Scientist: The target is a DUF1801 domain-containing protein from an unclassified Chryseobacterium: MEQYNPFVDEYIEKSQEFAQPILAHIREVVHEVCPEIEEAIKWKFPTFMYKGKILCSMVSFKAYCSMGFWLHDDMKTIKNLETDVEKTNMFSLGKITKLEDLPSKPLLKKIILEAVELTEMGVKLKKASPSKVEIEVPDYFQKV

The starting nanobody, numbered sequentially along its chain, is: EVQLVESGGGLVQAGGSLRLSCVASGIISEDDMLAWYRQPPGNERDWVATIMDDITKYADSVKGRFTVSRDNAKNTLYLQMNSLEPEDTATYYCWDMTDEIWGQGTLVTVSS

Predicted structure:
């Protein structure tokens, strides 16, 4: 997995003009906070991977873009934000149409750093406390 | 080009169950992020559940009662709703995040 993925470059270039500087800024800040970050495309959106785990994603729609964190529900810095967006992994930061709609750069760095710390803790916890969810769903899709 | 059509709504007593369907006119793949939202009367749309690959996520208010699933061969997304409460009364919409397409909704009314 590459630190800078050309498909993320293409995604940004194909986005609406208003979104291109926003997505570029998010990408820059993620790399500043986490130099080991790797880029992928998942669900057709840029996804930032840390230690084999999804850290966060950024998305561009016709009218707005957003940034979502995989561990949203456990993040204190996000729960303190004033956002109208429903509780999903993809829409943690709400609707962003201009750079000013993002958290300030220092705050955005703090949010990303919390996600990094929780991802590292999640790796430890997952090895020590396996999930039982799959046992309770007999007709669900098989996992490999 | 993708159209989404919800069905399966109706009137149900509290404690009952319903299964909603959302049929897509295009092909649904595991790369698609698909979701259910609901809009209670006079309120905003609220997120209910998301499915992406084999991963599912749920709003706290529906965890343990609702199950989202999909059948890619039928291009259909499902929402199994059990132990329904009057607070679950809403118009339920499916959403294709990739194409930014909403269905037209199906009304669920839960009476006490």
């Amino acid at each position: 997995m590459e630190q800078y993925n050309p498909f993320v470059d293409e995604y940004i270039e194909k986005s609406q003009e208003f979104a291109q500087p926003i997505l570029a800024h998010i990408r820059e800040v993620v790399h500043e906070v986490c130099p080991e970050i790797e880029e992928a495309i998942k669900w057709k959106f840029p996804t930032f991977m840390y230690k084999g785990k999804i850290l966060c994603s950024m998305v561009s729609f016709k009218a707005y873009c957003s940034m979502g964190f995989w561990l949203h529900d456990d993040m204190k810095t996000i729960k303190n934000l004033e956002t109208d967006v429903e509780k999903t992994n993809m829409f943690s930061l709400g609707k962003i149409t201009k750079l000013e709609d993002l958290p300030s750069k220092p705050l955005l760095k703090k949010i990303i750093l919390e996600a990094v710390e929780l991802t590292e803790m999640g790796v430890k916890l997952k090895k020590a406390s396996p999930s039982k969810v799959e046992i309770e769903v007999p007709d669900y899709f098989q996992k490999v | 080009e993708v159209q989404l059509v919800e069905s399966g709504g109706g009137l149900v007593q509290a404690g009952g169950s319903l299964r909603l369907s959302c049929v897509a006119s295009g092909i649904i793949s595991e790369d698609d992020m698909l979701a259910w939202y609901r809009q209670p009367p006079g309120n905003e749309r609220d997120w209910v559940a998301t499915i992406m690959d084999d991963i599912t996520k749920y709003a706290d208010s529906v965890k343990g009662r609702f199950t989202v699933s999909r059948d890619n061969a039928k291009n259909t997304l499902y929402l199994q709703m059990n132990s329904l409460e009057p607070e679950d009364t809403a118009t339920y919409y499916c959403w294709d995040m990739t194409d930014e397409i909403w269905g037209q909704g199906t009304l669920v009314t839960v009476s006490s």

Colleague: All structures and effects on binding here come from computational prediction, not laboratory measurement.

Scientist: Does D53→W/I55→Y, in CDR2, weaken or strengthen association with the target?

Colleague: It is predicted to weaken it, so the starting design remains the incumbent. Binder D53 grazes target W43, and binder I55 rests against target W70. With both aromatics in place, no reliable pose emerges. They may be too bulky, but neither can be blamed individually.

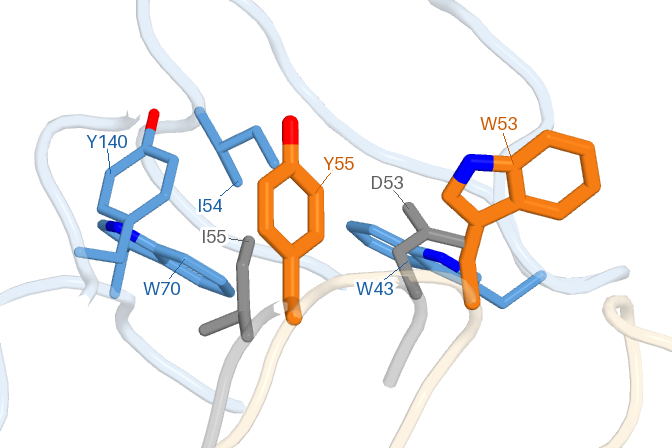
D53→W/I55→Y near target W43 and W70, with old side chains gray, new ones orange and target residues blue. Dashes in these pictures mark polar contacts in a single prediction; the text follows the consensus of the predictions, so the two can differ.

Scientist: I'm considering ordering D53→R. Does it bind better or worse than the incumbent?

Colleague: Worse; predicted binding drops. The light touch on target W43 gives way to an uncertain pose. A long, positive side chain may fit poorly where a short acid sat.

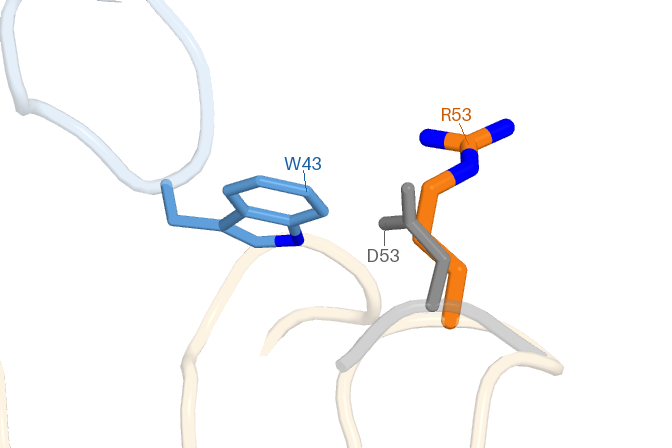
D53→R, laid onto the earlier design's pose, beside target W43.

Scientist: Should I prioritize M52→A/K57→R, both in CDR2?

Colleague: Yes; predicted binding rises, and both changes carry forward. The pose shifts, with binder position 52 keeping target W43 but losing W70. Binder position 57 also leaves target W70 and only brushes F69. Alanine might give the loop room to settle, but the contacts don't explain the gain or separate the changes.

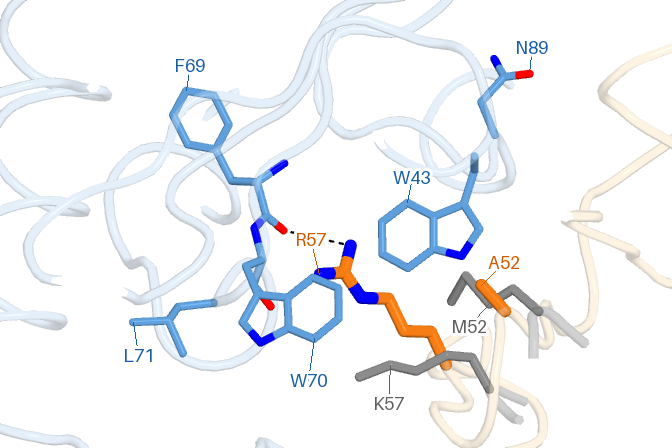
M52→A/K57→R with target W43, F69 and W70.

Scientist: What happens to binding with Y58→T, at the end of CDR2?

Colleague: It is expected to stay level, so the incumbent keeps Y58. Neither side chain touches the target consistently. The binder shifts and its M33 loses target M90, at no apparent cost.

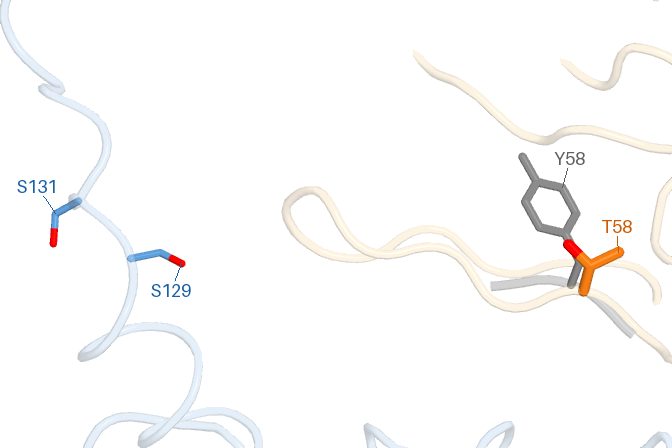
Y58→T with target S129 and S131.

Scientist: How does R57→I/E100→Q fare against the incumbent?

Colleague: Far worse in the prediction, with no dependable pose. In the incumbent, R57 skims target F69, while CDR3's E100 lies against target F61 and hydrogen-bonds to the backbone of target K62. Both changes remove a charge, and either could be responsible.

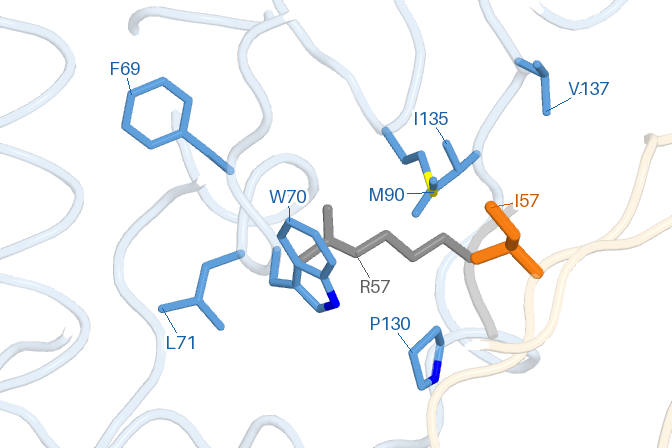
R57→I with target F69, W70 and M90.

Scientist: Does D32→N, in CDR1, enhance affinity?

Colleague: Yes, computed affinity is enhanced, making this the incumbent. Aspartate grazes target W43 and K44; neutral asparagine grazes only W43. As the pose shifts, binder R57 gains a hydrogen bond to the backbone of target M90 and binder T98 meets target W43, though binder E100 loses its bond to target K62. The benefit may therefore be indirect.

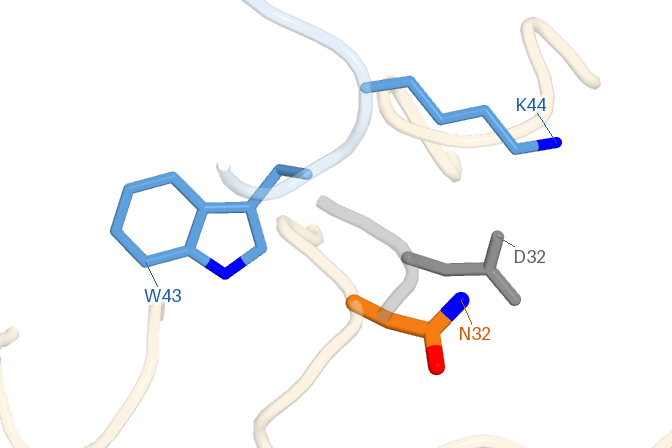
D32→N beside target W43 and K44.

Scientist: Does N32→M weaken or strengthen the association?

Colleague: Neither, as modelled, so N32 stays. Methionine has the same glancing contact with target W43. That such different neutral residues perform alike suggests shedding aspartate's charge matters more than having an amide.

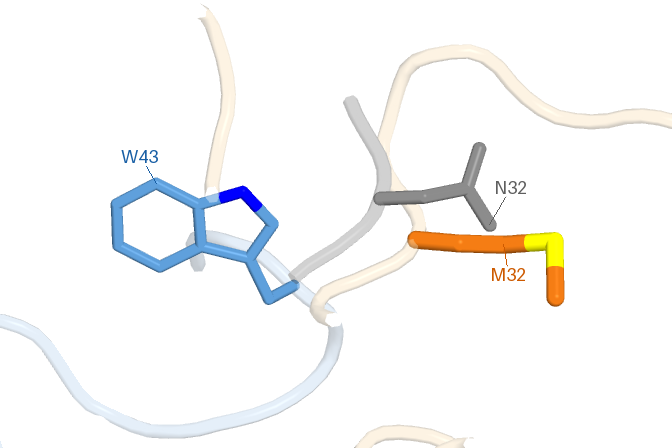
N32→M beside target W43.

Scientist: If I order D53→L, should I expect better or worse binding?

Colleague: Far worse; predicted binding drops sharply. Aspartate only brushes target W43, yet leucine leaves no trustworthy pose. That contact can't explain so large a loss; perhaps the short, polar side chain helps shape CDR2.

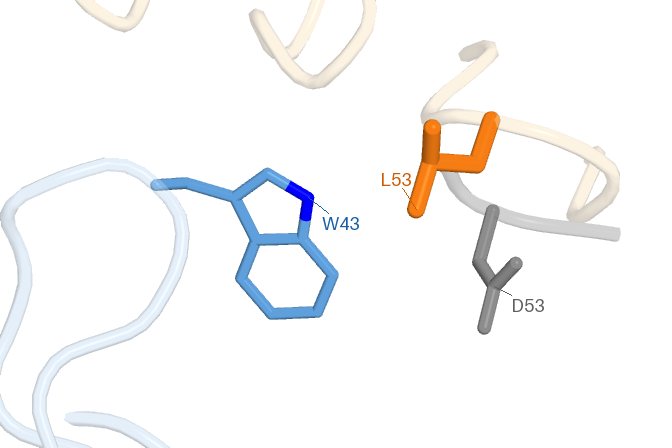
D53→L beside target W43.

Scientist: Should I prioritize I55→L?

Colleague: Yes; predicted binding rises greatly, and L55 joins the incumbent. Isoleucine contacts only target W70, whereas leucine, in a shifted pose, reaches target W43, W70, L125 and K127. Binder A52 gains target W70, and binder D53 now packs against and hydrogen-bonds to target W43. Binder E30 gives up a backbone hydrogen bond to that tryptophan, and binder T98 its packing there. Moving the branch one carbon outward seems to fit this largely hydrophobic patch much better.

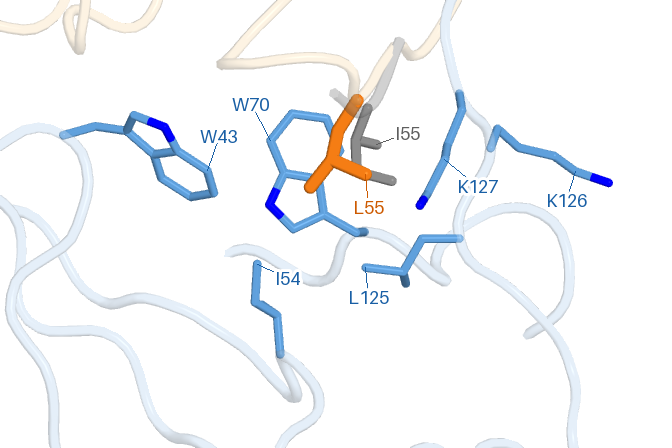
I55→L, with the old binder laid onto the new pose, among target W43, W70, L125 and K127.

Scientist: What happens when the binder carries R57→T?

Colleague: Binding is expected to deteriorate badly. Arginine now lies against target W70 and H72, forms a salt bridge with D73 and hydrogen-bonds to M90's backbone. Threonine contacts target W70 and N89 and hydrogen-bonds to H72, but lacks arginine's charge and reach, which probably matter here. The shifted pose also takes binder W47 and T50 off target M90 and puts binder D46 near the like-charged target E86.

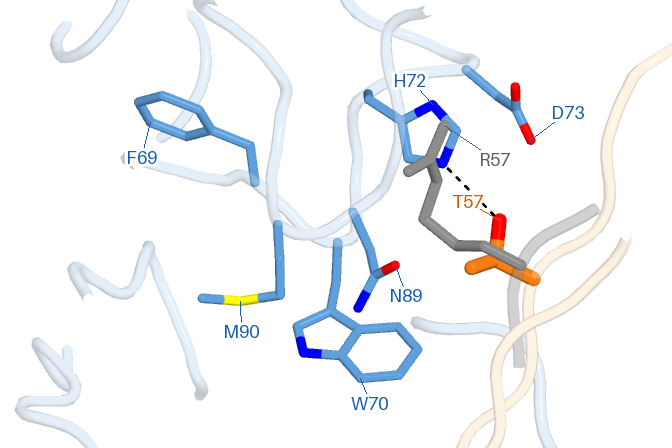
R57→T with target W70, H72, D73, N89 and M90.

Scientist: Briefly, how does D31→M/D54→Q fare?

Colleague: It is predicted to fare much worse. CDR1 position 31 grazes target W43 either way. In CDR2, D54 packs against and salt-bridges target K127, and shares a backbone hydrogen bond with target A128; glutamine holds none of these. Binder D53 and L55 also lose target W43. The lost charge pair is a plausible cause, though this trial doesn't isolate it.

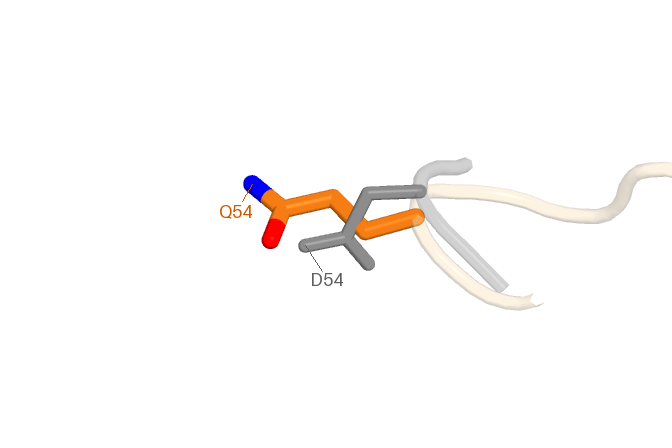
D54→Q, with the old binder laid onto the new pose and no target residue close enough to draw.

Scientist: Does D31→V/T98→S show enhanced affinity?

Colleague: No, computed affinity is diminished, so neither change is kept. Binder position 31 still skims target W43, and CDR3 position 98 still bonds to that residue's backbone and rests on target K44. These contacts leave the decline unexplained.

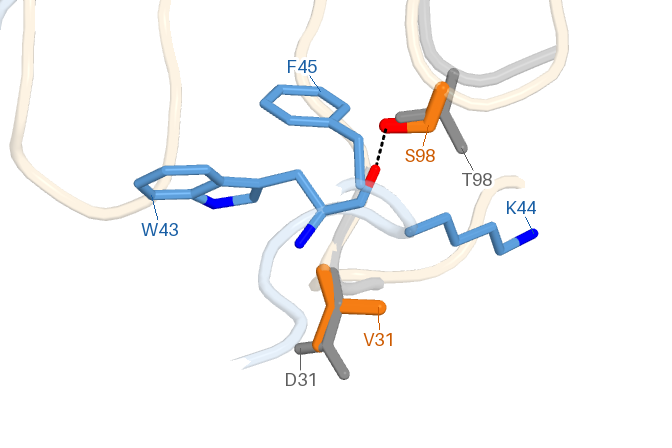
D31→V/T98→S with target W43, K44 and F45.

Scientist: Does A52→P weaken or strengthen the association?

Colleague: It weakens it greatly in the prediction. Alanine touches target W43 and W70, but proline keeps only W43. Binder D53 loses target W43 and binder D54 stops packing against target K127, although binder R57 gains a hydrogen bond to target H72. Proline's rigid ring may distort CDR2.

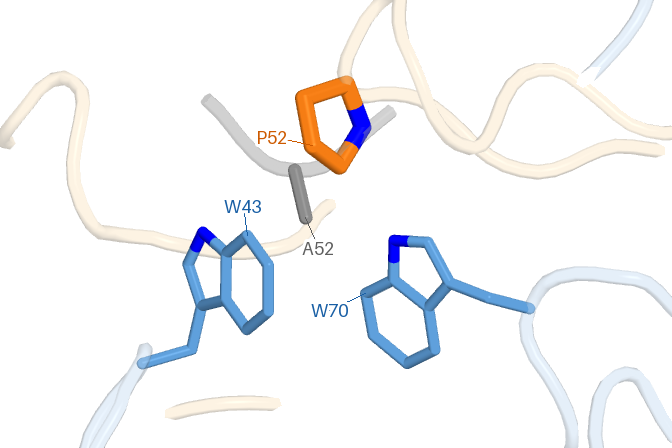
A52→P with target W43 and W70.

Scientist: I'm weighing an order for D53→M. Better or worse than the incumbent?

Colleague: Worse; modelled binding drops. Methionine packs against target W43 and W70 but forfeits aspartate's hydrogen bond to W43. Despite gains at binder R57 and T98, neighbouring D54 loses target K127 and A128. Extra hydrophobic contact apparently can't replace the loop's polar network.

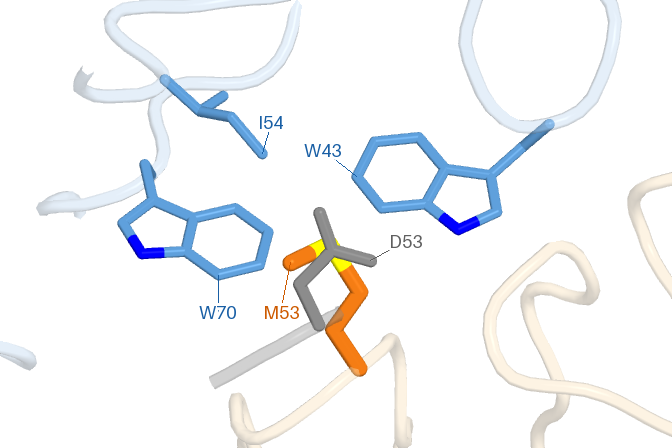
D53→M with target W43, I54 and W70.

Scientist: Should D54→I be a priority?

Colleague: No; predicted binding falls steeply. Isoleucine makes no lasting contact, giving up the salt bridge to target K127 and the backbone bond to target A128. Binder A52 also loses target W70, and binder D53 loses target W43. This single change supports the idea that D54 anchors the loop.

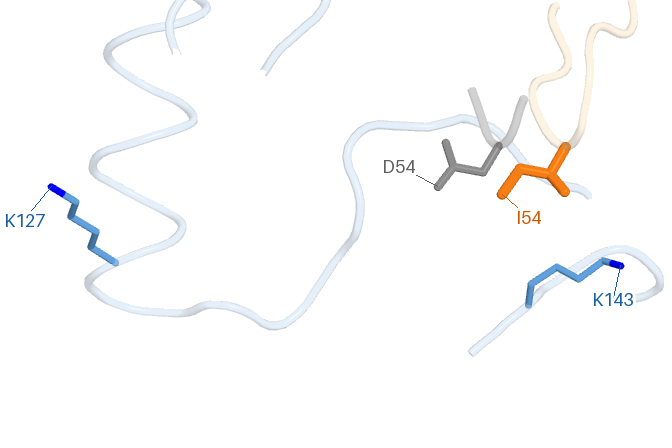
D54→I with target K127 and K143.

Scientist: What happens to binding with W95→F/T98→S, in CDR3?

Colleague: It is expected to improve, and both changes enter the incumbent. Tryptophan has no consistent target contact, while the smaller phenylalanine meets the ring of target F61. Serine preserves threonine's contacts with target W43 and K44. Binder M33, D99 and E100 gain packing against target W70, K44 and K62, respectively. The new aromatic contact may help, but neither change is tested alone.

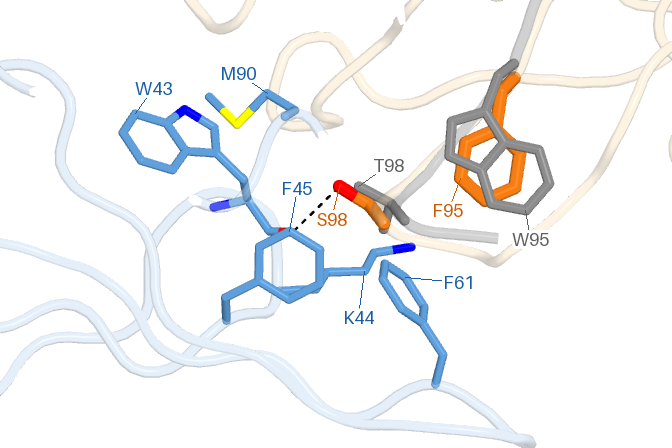
W95→F/T98→S with target W43, K44 and F61.

Scientist: How does T56→W/E100→T compare with the incumbent?

Colleague: It fares far worse, as modelled. CDR2's T56 shares a backbone hydrogen bond with target K126 and touches A128; tryptophan contacts target K132 instead. Binder E100 lies against target F61 and K62 and bonds to K62's backbone, whereas threonine merely brushes F61. Added bulk in one loop or lost reach in the other could be responsible.

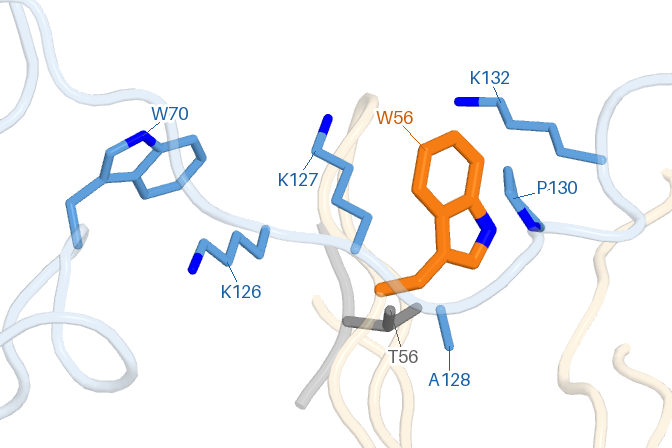
T56→W with target K126, A128 and K132.

Scientist: Does A52→E/D54→E enhance affinity?

Colleague: No, predicted affinity is greatly diminished. Binder position 52 keeps target W43 but loses W70. Position 54 stays acidic yet loses target K127 and A128, and binder D53 and L55 come away from target W43. Glutamate could be too long at 54, or too large and polar at 52.

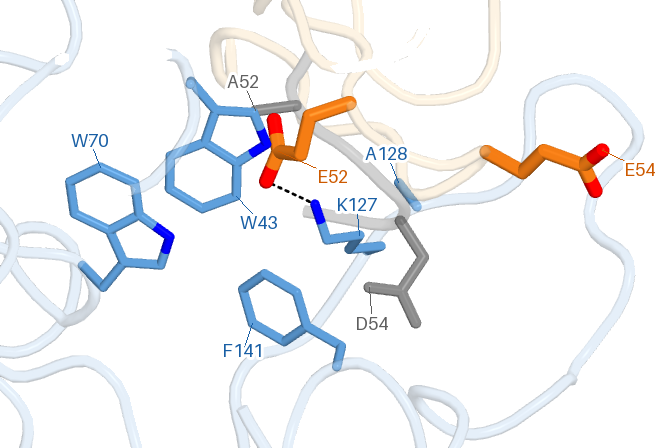
A52→E/D54→E with target W43, W70, K127 and A128.

Scientist: Which design is best overall?

Colleague: The one carrying D32→N/M52→A/I55→L/K57→R/W95→F/T98→S. It is predicted to bind far better than the start, with a confidently modelled interface: EVQLVESGGGLVQAGGSLRLSCVASGIISEDNMLAWYRQPPGNERDWVATIADDLTRYADSVKGRFTVSRDNAKNTLYLQMNSLEPEDTATYYCFDMSDEIWGQGTLVTVSS

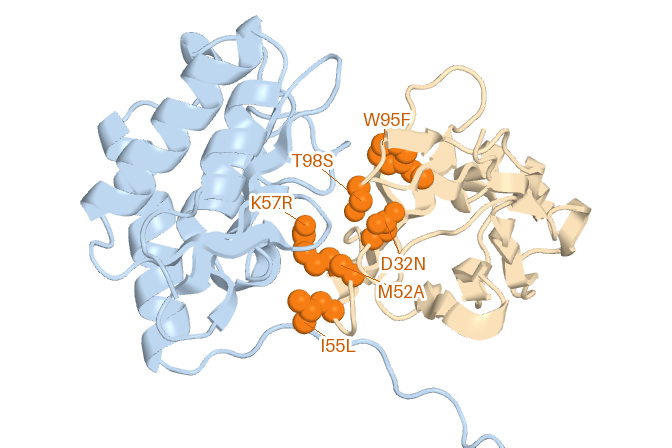
The whole final complex, with the target pale blue, the binder pale orange and side chains that differ from the start as orange spheres.

Scientist: What does this target want from a binder?

Colleague: The predictions favor a closely fitted CDR2. Small A52 and hydrophobic L55 sit against target W43 and W70. Short acids at binder positions 53 and 54 supply a hydrogen bond to target W43 and a salt bridge to target K127. Binder T56 pairs with the backbone of target K126, and long, positive R57 reaches target D73 and M90.

Around that loop, binder M33, W47 and M97 cover a hydrophobic surface including target F45 and M90, though no trial varies them. In CDR3, the favored design places aromatic F95 against target F61, small polar S98 by the backbone of target W43, and acidic D99 and E100 by target K44 and K62. A neutral residue is preferred at binder position 32.

The predictions argue against larger side chains at binder position 53, a hydrophobic replacement at 54, proline at 52 and shortening R57. Replacing T56 or E100 also looks risky, though that evidence comes only from paired changes.